# Reshaping a Minibinder Against a Sphingomonas Polyketide Cyclase

Target, a polyketide cyclase from Sphingomonas: MASIHHDIFIAAAPDAIWRAVRAVDRLHDLLVPGFVTATEMLGGEGAPVRRVTFANGHVVDEAIVSVDDGRRRLVWTVQQFEHHNGVLTVTEAEGGARVSWTADLLPDALAGTVSPMMAQGLAIMKAHLEGAKA

Starting minibinder, 73 residues: MSEEERERRAKFERMKKEMLDLARKYKETGDKEALRDAEEVFERMAEEVEKHNDMDDEFKLLEAYSIFRKIVR

Predicted complex (target, then binder):
């Protein structure tokens, strides 16, 4: 199983960053505008599922596994993988927060594709949330 | 679209067809070598996609894997 880790410093209040991250139905406007163009919550029993539309028109479905406000920790899974567990945490740091994104996934062959996408997503979050601070 | 991009995408579609044909062979016959061969084709597809850092190609790779999973499960 591949395990990927990225982190980035964001010069914004940790609670402001967490409010954007935990708004799981608002990827398209609160967290990564322009990268994601629509977020739709699908009905049904079980874990909530968000349907995410990217700027290039591709769609993925992500089940929300856990939203932990006390730990500022979001866990989700992307249903198209054999296995996927995404974890995002927001921790206090001097002048802002460190945002960590870990993904554990199968098949291992997708790791080289997914890793740079995760880094790009963090960079977009940083630009957006720091721009909102200004 | 450049001639290189056209050829790259045509190659991807041929590899995808090869992988899915092997997956169907596994499902129909239980031939575990066909399953392993399909997985090896997917690994080669992933290697090709990684060379170009193109998000459309990356999502097409994930979609190809999703179809493969539906066949073999």
């Amino acid at each position: 199983m591949a395990s990927i880790h990225h982190d980035i410093f964001i010069a914004a209040a940790p609670d402001a960053i967490w409010r954007a991250v935990r708004a799981v139905d608002r990827l398209h406007d609160l967290l990564v505008p322009g990268f994601v163009t629509a977020t739709e919550m699908l009905g049904g029993e079980g874990a909530p599922v968000r349907r995410v539309t990217f700027a290039n028109g591709h769609v993925v479905d992500e089940a929300i596994v856990s939203v932990d406000d006390g730990r500022r920790r979001l866990v989700w899974t992307v249903q198209q993988f054999e296995h996927h567990n995404g974890v995002l945490t927001v921790t206090e740091a001097e002048g802002g927060a460190r945002v960590s994104w870990t993904a554990d996934l199968l098949p291992d062959a997708l790791a080289g594709t997914v890793s740079p996408m995760m880094a790009q997503g963090l960079a977009i979050m940083k630009a957006h949330l720091e721009g909102a601070k200004a | 679209m450049s001639e290189e991009e056209r050829e790259r995408r045509a190659k991807f579609e041929r590899m995808k067809k090869e992988m899915l044909d092997l997956a169907r062979k596994y499902k129909e016959t239980g031939d575990k070598e066909a399953l392993r061969d399909a997985e090896e084709v997917f690994e080669r597809m992933a290697e090709e996609v990684e060379k170009h850092n193109d998000m459309d190609d990356e999502f097409k790779l994930l979609e190809a894997y999703s179809i493969f999973r539906k066949i073999v499960r």

The target site combined a largely nonpolar helical stretch (A109 to Q120) with strand residues, including F54, H58 and E82, and loop residues, including F35, N56, Q80, F81 and P107. The binder met it with F42, A46 and E50 on helix 2 and the face of helix 3 running from M55 to R69. All structures and binding outcomes here were computed, not measured.

## Round 1

Where the binder took F to D at position 42, E to K at 50 and F to Y at 59, predicted affinity fell sharply. No reliable binding pose emerged. Binder F42 had rested against target A109 and L110, plausibly a poor setting for charged aspartate, although the swaps could not be judged separately.

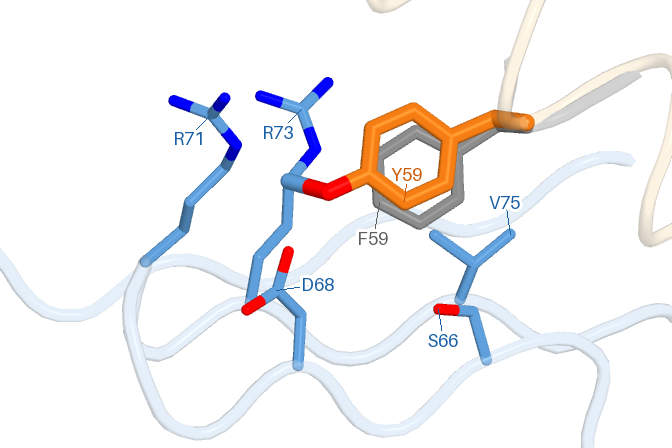
F to Y at 59 (old side chain gray, new orange), with the old binder overlaid on the new pose near target S66, D68, R71, R73 and V75 (blue). In every panel, a dashed line is a polar contact in that particular model; the text follows the consensus of the predictions, so the two can differ.

## Round 2

The variant with E to Q at position 50, L to Q at 62 and E to S at 63 was predicted to lose much of its affinity. Its placement became uncertain. Binder L62 had contacted target Q80 and F81, so losing its nonpolar surface was one possible cause.

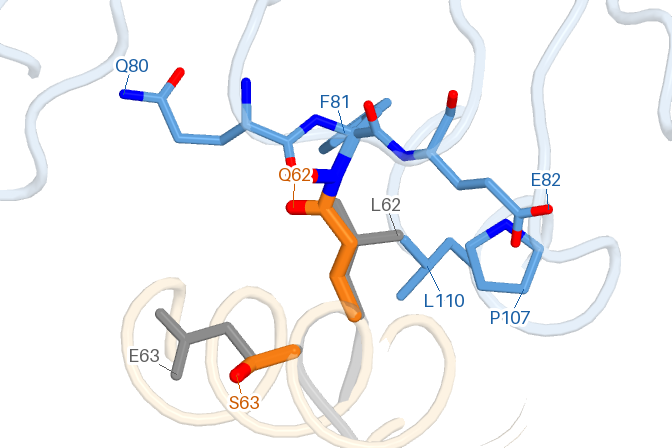
L to Q at 62 and E to S at 63, with the old binder overlaid on the new pose near target Q80, F81 and E82.

## Round 3

Following F to L at position 42, predicted binding was greatly enhanced, and this became the running best. Phenylalanine had pressed against target A109 and L110, whereas leucine only grazed P107 and L110.

Binder M55, F59 and L62 gained contacts with target M117, N56 and H58, respectively, while binder A46 left A109, L62 stopped packing against Q80, and D56 lost its hydrogen bond to H58. The smaller side chain may have let helix 3 settle more favorably.

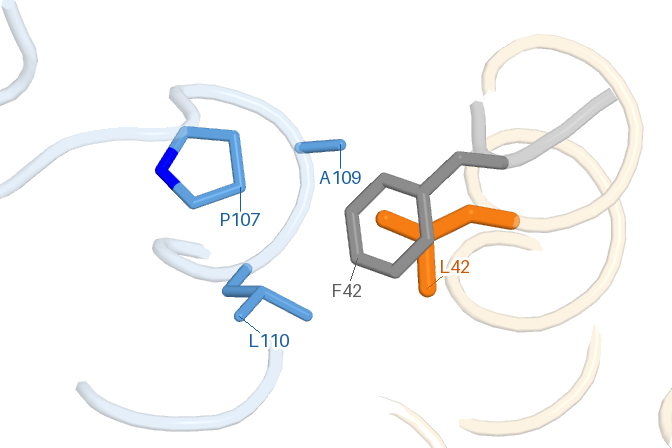
F to L at 42, beside target P107, A109 and L110.

## Round 4

Applied to the running best, E to N at position 58, L to Y at 62 and S to N at 66 strongly disfavored predicted binding. No dependable pose remained. Binder E58 had lain along target T113 and M117, and L62 among H58, F81 and M117. Asparagine may have been too short at 58, or tyrosine too bulky at 62.

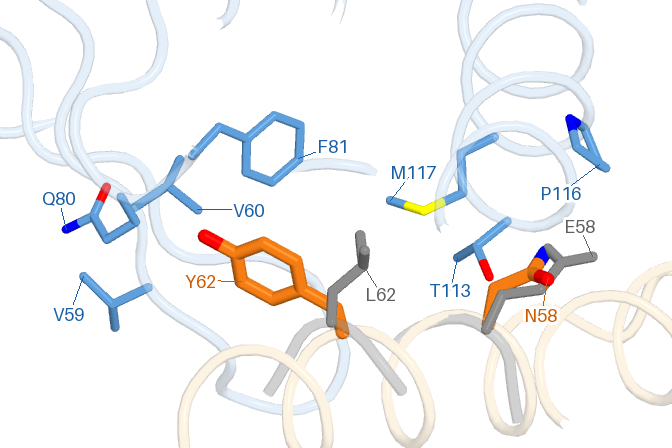
L to Y at 62 and E to N at 58, with target Q80, F81, T113 and M117.

## Round 5

The binder with E to S at position 63 was a comparable predicted hit to the running best, and was not kept. Glutamate had skimmed target H58; serine hydrogen-bonded to it, and binder L62 gained contact with target L110 and T113. These additions brought no clear benefit.

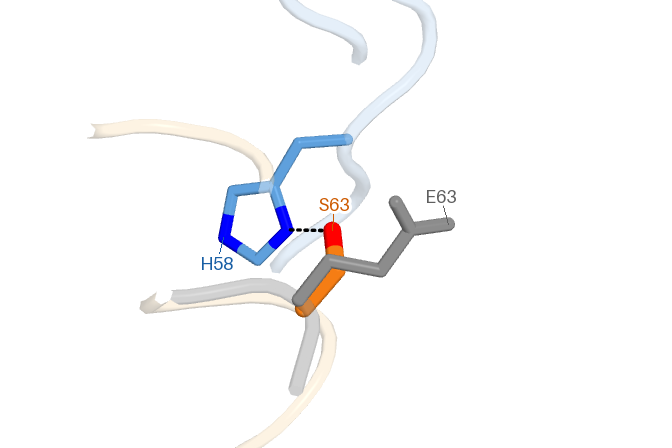
E to S at 63, beside target H58.

## Round 6

Consider E to D at position 50, F to V at 59 and S to Y at 66. Together they badly hurt predicted binding. Binder V59 still met target N56 and H58 but lost phenylalanine's contacts with F35, F54 and M117. That lost nonpolar packing may have outweighed the new hydrogen bond from binder Y66 to target H58.

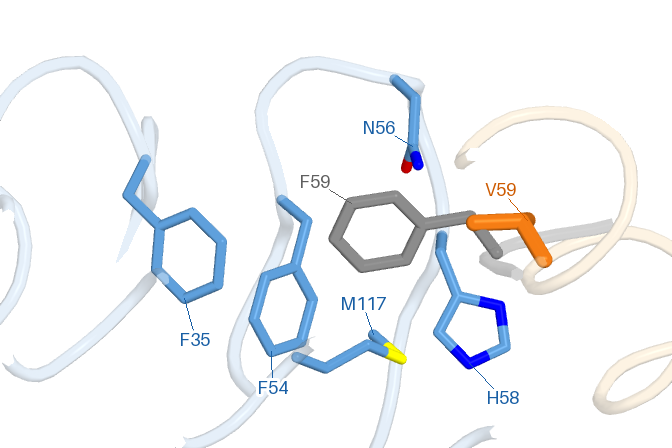
F to V at 59, with target F35, F54, N56, H58 and M117.

## Round 7

Where E to R at position 58, F to H at 59 and E to S at 63 were combined, predicted affinity climbed, and all three were carried forward. Binder R58 kept target T113 and M117 and added P116, consistent with arginine's longer reach. Binder H59 retained phenylalanine's partners except F35, while S63 and D56 hydrogen-bonded to target H58 and N56, respectively. Serine alone had been neutral, so the gain probably involved the other swaps.

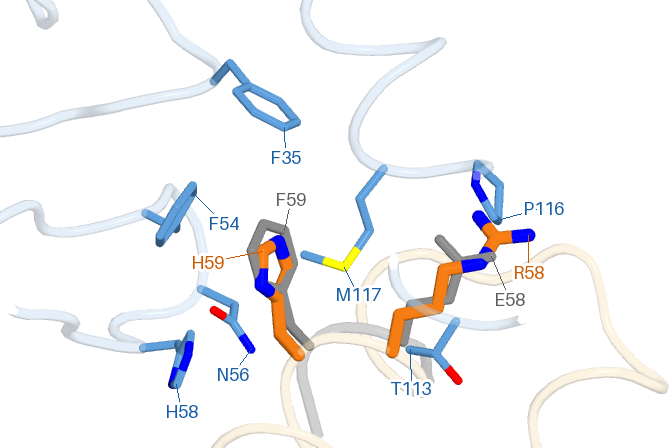
F to H at 59 and E to R at 58, with target F54, H58, T113, P116 and M117.

## Round 8

The variant with E to Q at position 50, R to Y at 58 and H to F at 59 was expected to lose substantial affinity. It could not be placed reliably. Phenylalanine had worked at 59 before, making position 58 a likelier suspect: a rigid ring might not follow arginine's path along target T113, P116 and M117.

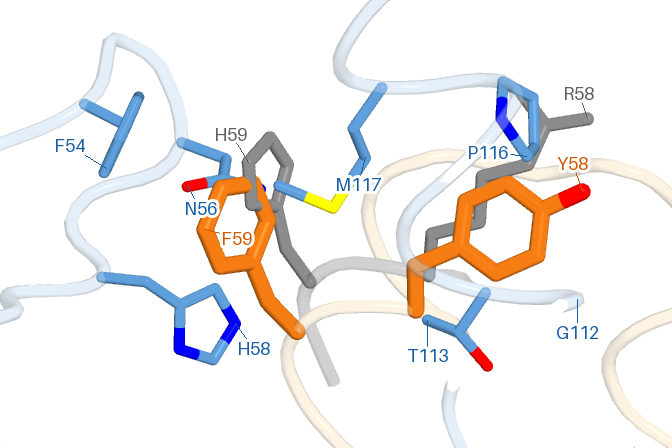
H to F at 59 and R to Y at 58, with target F54, H58, T113, P116 and M117.

## Round 9

Following E to Q at position 50, H to Y at 52 and K to R at 60, predicted binding was essentially unaltered, and the running best stood. Binder Q50 preserved contact with target G112, suggesting that the charge was dispensable. Neither Y52, in a binder loop, nor R60 held steady contact with the target.

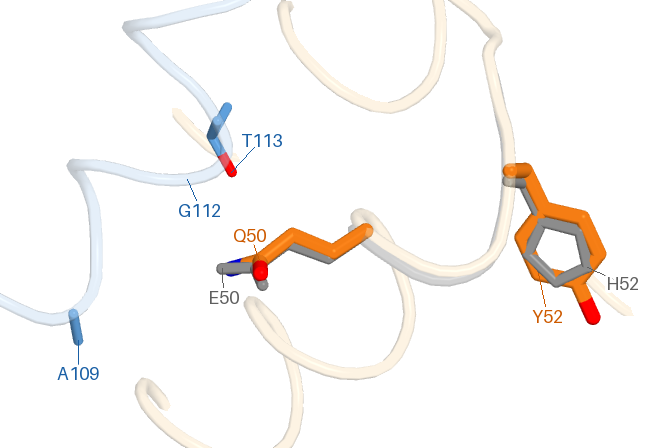
E to Q at 50 and H to Y at 52, with target A109, G112 and T113.

## Round 10

Applied to the running best, E to D at position 50, L to Y at 61 and L to K at 62 heavily disfavored modelled binding. The pose became uncertain. Both binder leucines had covered target L110 and T113, and L62 also met H58, F81 and M117. Added bulk or a buried charge could have disrupted this packing.

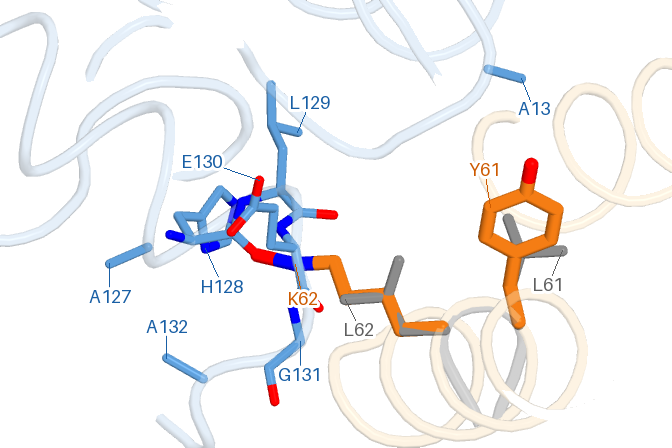
L to K at 62 and L to Y at 61, with the old binder overlaid on the new pose near target H128, L129 and E130.

## Round 11

The binder with E to D at position 50, D to T at 56 and L to S at 62 was a far weaker predicted hit than the running best. It lacked a convincing pose. Small, polar serine probably could not fill leucine's space, though replacing binder D56, which had hydrogen-bonded to target N56, may also have mattered.

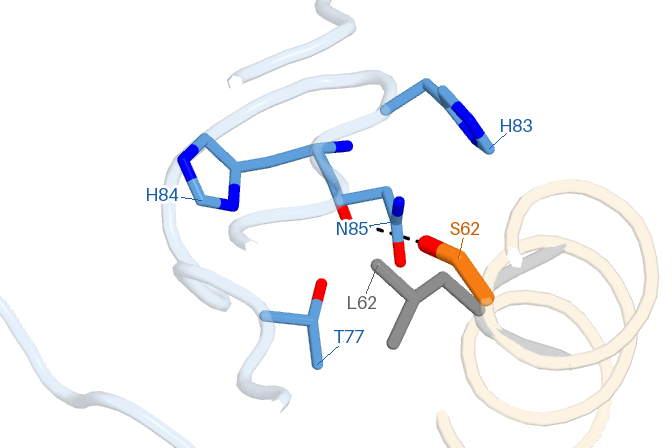
L to S at 62, with the old binder overlaid on the new pose near target T77, H83, H84 and N85.

## Round 12

Take E to V at position 43, H to M at 59 and K to R at 60. The combination helped predicted binding and became the running best. Flexible, nonpolar M59 kept histidine's contacts with target F54, N56, H58 and M117, and binder M55 regained target F35. On helix 2, position 43 still only brushed target A109, while position 60 lost its faint contact with N56. No single swap could be credited.

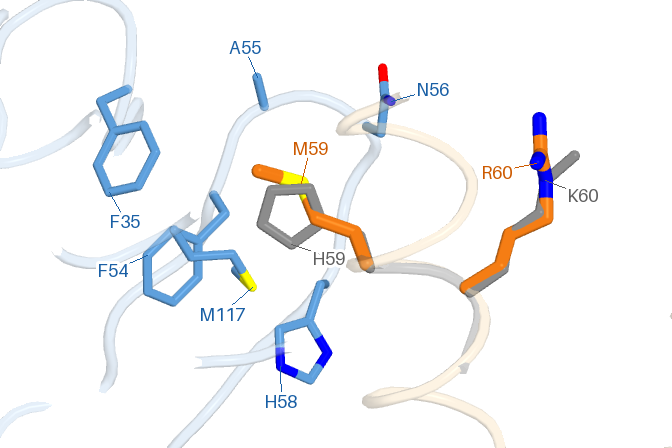
H to M at 59 and K to R at 60, with target F35, F54, N56, H58 and M117.

## Round 13

Where A to W at position 46, E to Y at 50 and Y to V at 65 were made, computed affinity dropped steeply. No trustworthy pose was found. Binder Y65 had lain against target F81, P107 and L110 and hydrogen-bonded to the E82 backbone. Valine lacked its reach and hydroxyl, but the larger residues on helix 2 might also have crowded the interface.

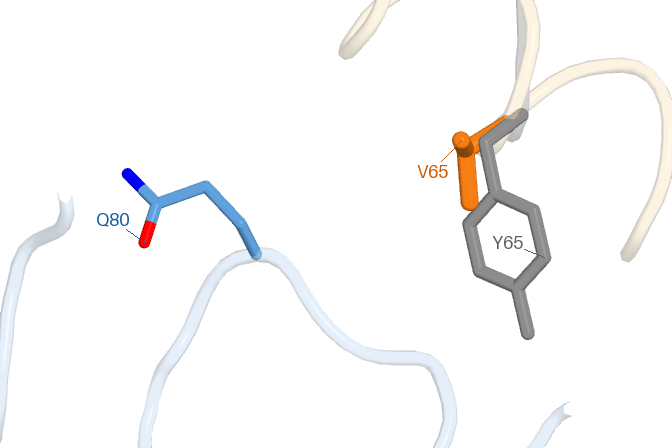
Y to V at 65, with the old binder overlaid on the new pose near target Q80.

## Round 14

The variant with E to Y at position 50 alone was predicted to lose affinity. Tyrosine kept the contact with target G112 and added hydrogen bonds to A109, G112 and T113. Among other shifts, however, binder M55 lost target F35 and Q120, and binder R58 lost P116. Accommodating the ring may have cost helix 3 more than the bonds repaid.

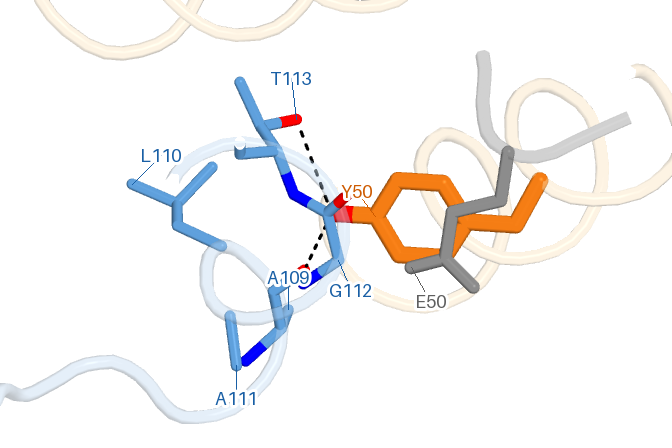
E to Y at 50, beside target A109, G112 and T113.

## Round 15

Following L to E at position 62, S to N at 63 and R to I at 69, predicted binding was severely reduced. The binder had no well-defined placement. A carboxylate probably suited leucine's largely nonpolar surroundings poorly, although binder S63 and R69 had also contributed contacts, with target H58 and E82, respectively.

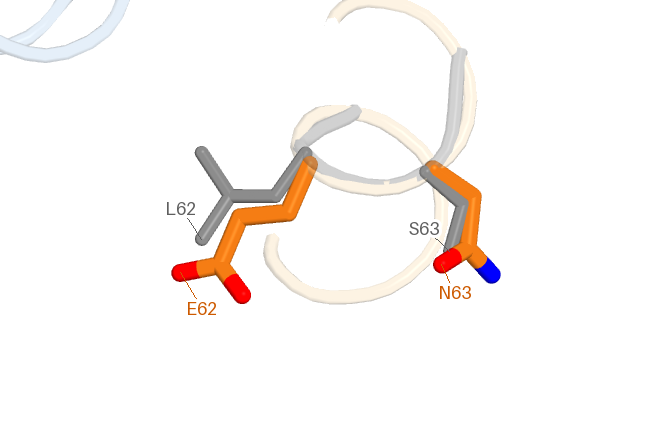
L to E at 62 and S to N at 63, with the old binder overlaid on the new pose and no target residues drawn.

## Round 16

Applied to the running best, E to K at position 5, E to R at 7 and S to T at 63 were roughly neutral for predicted binding, and were not kept. The charge reversals lay on helix 1, without steady target contact. Threonine, offering a hydroxyl like serine, preserved the hydrogen bond to target H58.

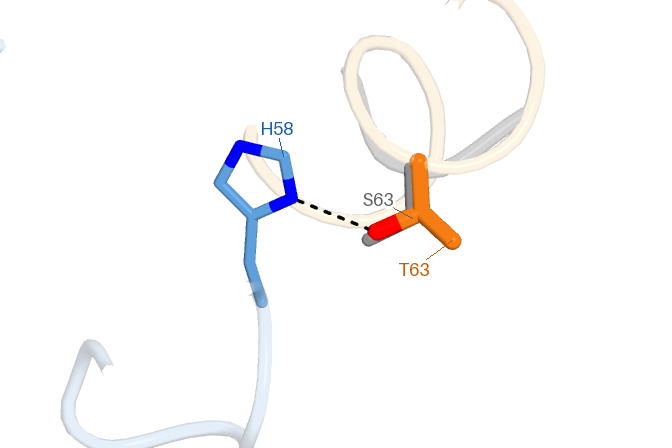
S to T at 63, beside target H58.

## Round 17

The binder with E to K at position 5, M to F at 59 and V to I at 72 was a comparable predicted hit, leaving the running best in place. Binder F59 added target F35 to methionine's contacts without evident benefit, suggesting that either side chain filled the space adequately. Positions 5 and 72, the latter ending helix 3, made no lasting target contact.

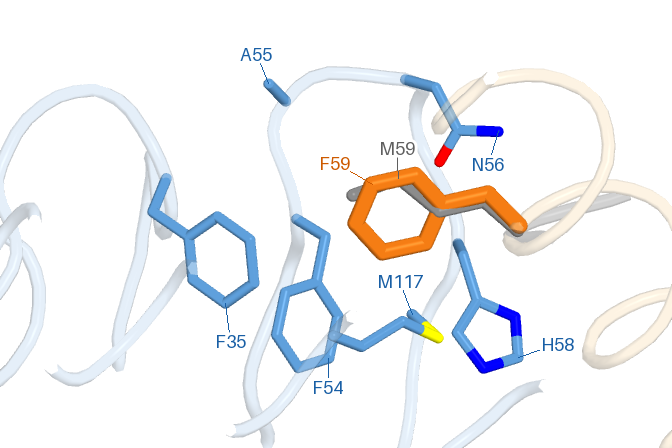
M to F at 59, with target F35, F54, N56, H58 and M117.

## Round 18

Consider M to K at position 59, S to T at 63 and S to A at 66. Together they hurt predicted binding. Binder K59 kept target F54, N56 and M117 but lost H58, while binder A66 rested against target Q80. Since T63 had been tolerated and kept its hydrogen bond, charge in the nonpolar surroundings of 59 was a plausible, unisolated cause.

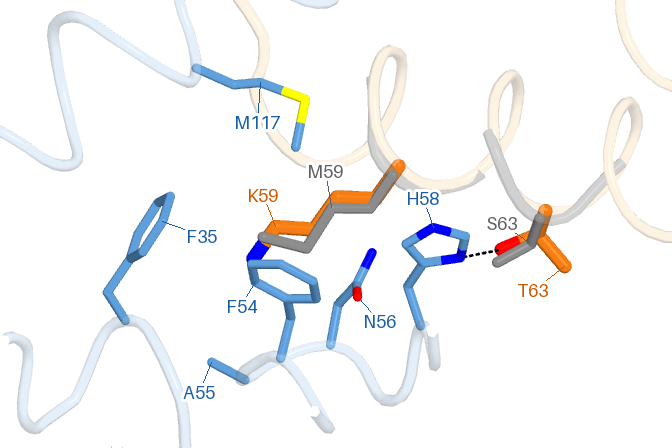
M to K at 59 and S to T at 63, with target F54, N56, H58 and M117.

## The resulting design and its lessons

The overall best came from round 12 and was predicted to bind far better than the start. It carried F to L at position 42, E to V at 43, E to R at 58, F to M at 59, K to R at 60 and E to S at 63.

Final sequence: MSEEERERRAKFERMKKEMLDLARKYKETGDKEALRDAEEVLVRMAEEVEKHNDMDDRMRLLSAYSIFRKIVR

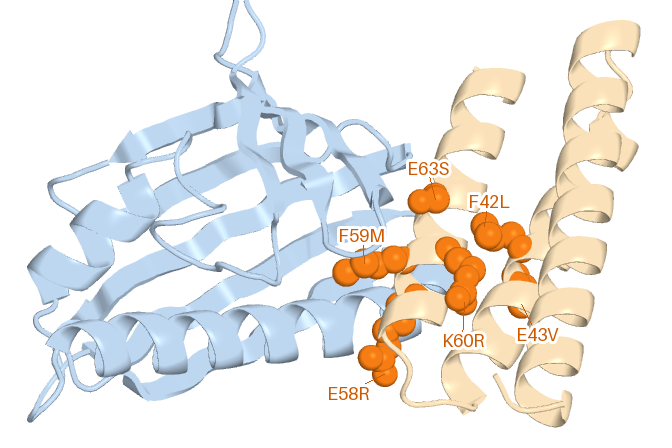
The final complex, with the target pale blue, the binder pale orange and side chains differing from the start as orange spheres.

The predictions favored an interface carried by binder helix 3. At its center, L62 met target H58, F81, L110, T113 and M117, supported by nonpolar binder residues M55 and L61 and aromatic Y65. Position 59 suited a sizable uncharged side chain, methionine or phenylalanine, against target F54 and M117. The best designs also had long, flexible arginine at 58 and a small hydroxyl residue at 63, although serine there was neutral alone. On helix 2, leucine in place of phenylalanine at 42 gave the only isolated gain.

The predictions argued against tyrosine at 50, despite its extra hydrogen bonds. With less certainty, because the swaps came in combinations, they disfavored polar, charged or bulky replacements for L62, valine or lysine at 59, asparagine or tyrosine at 58, and loss of the ring at 65.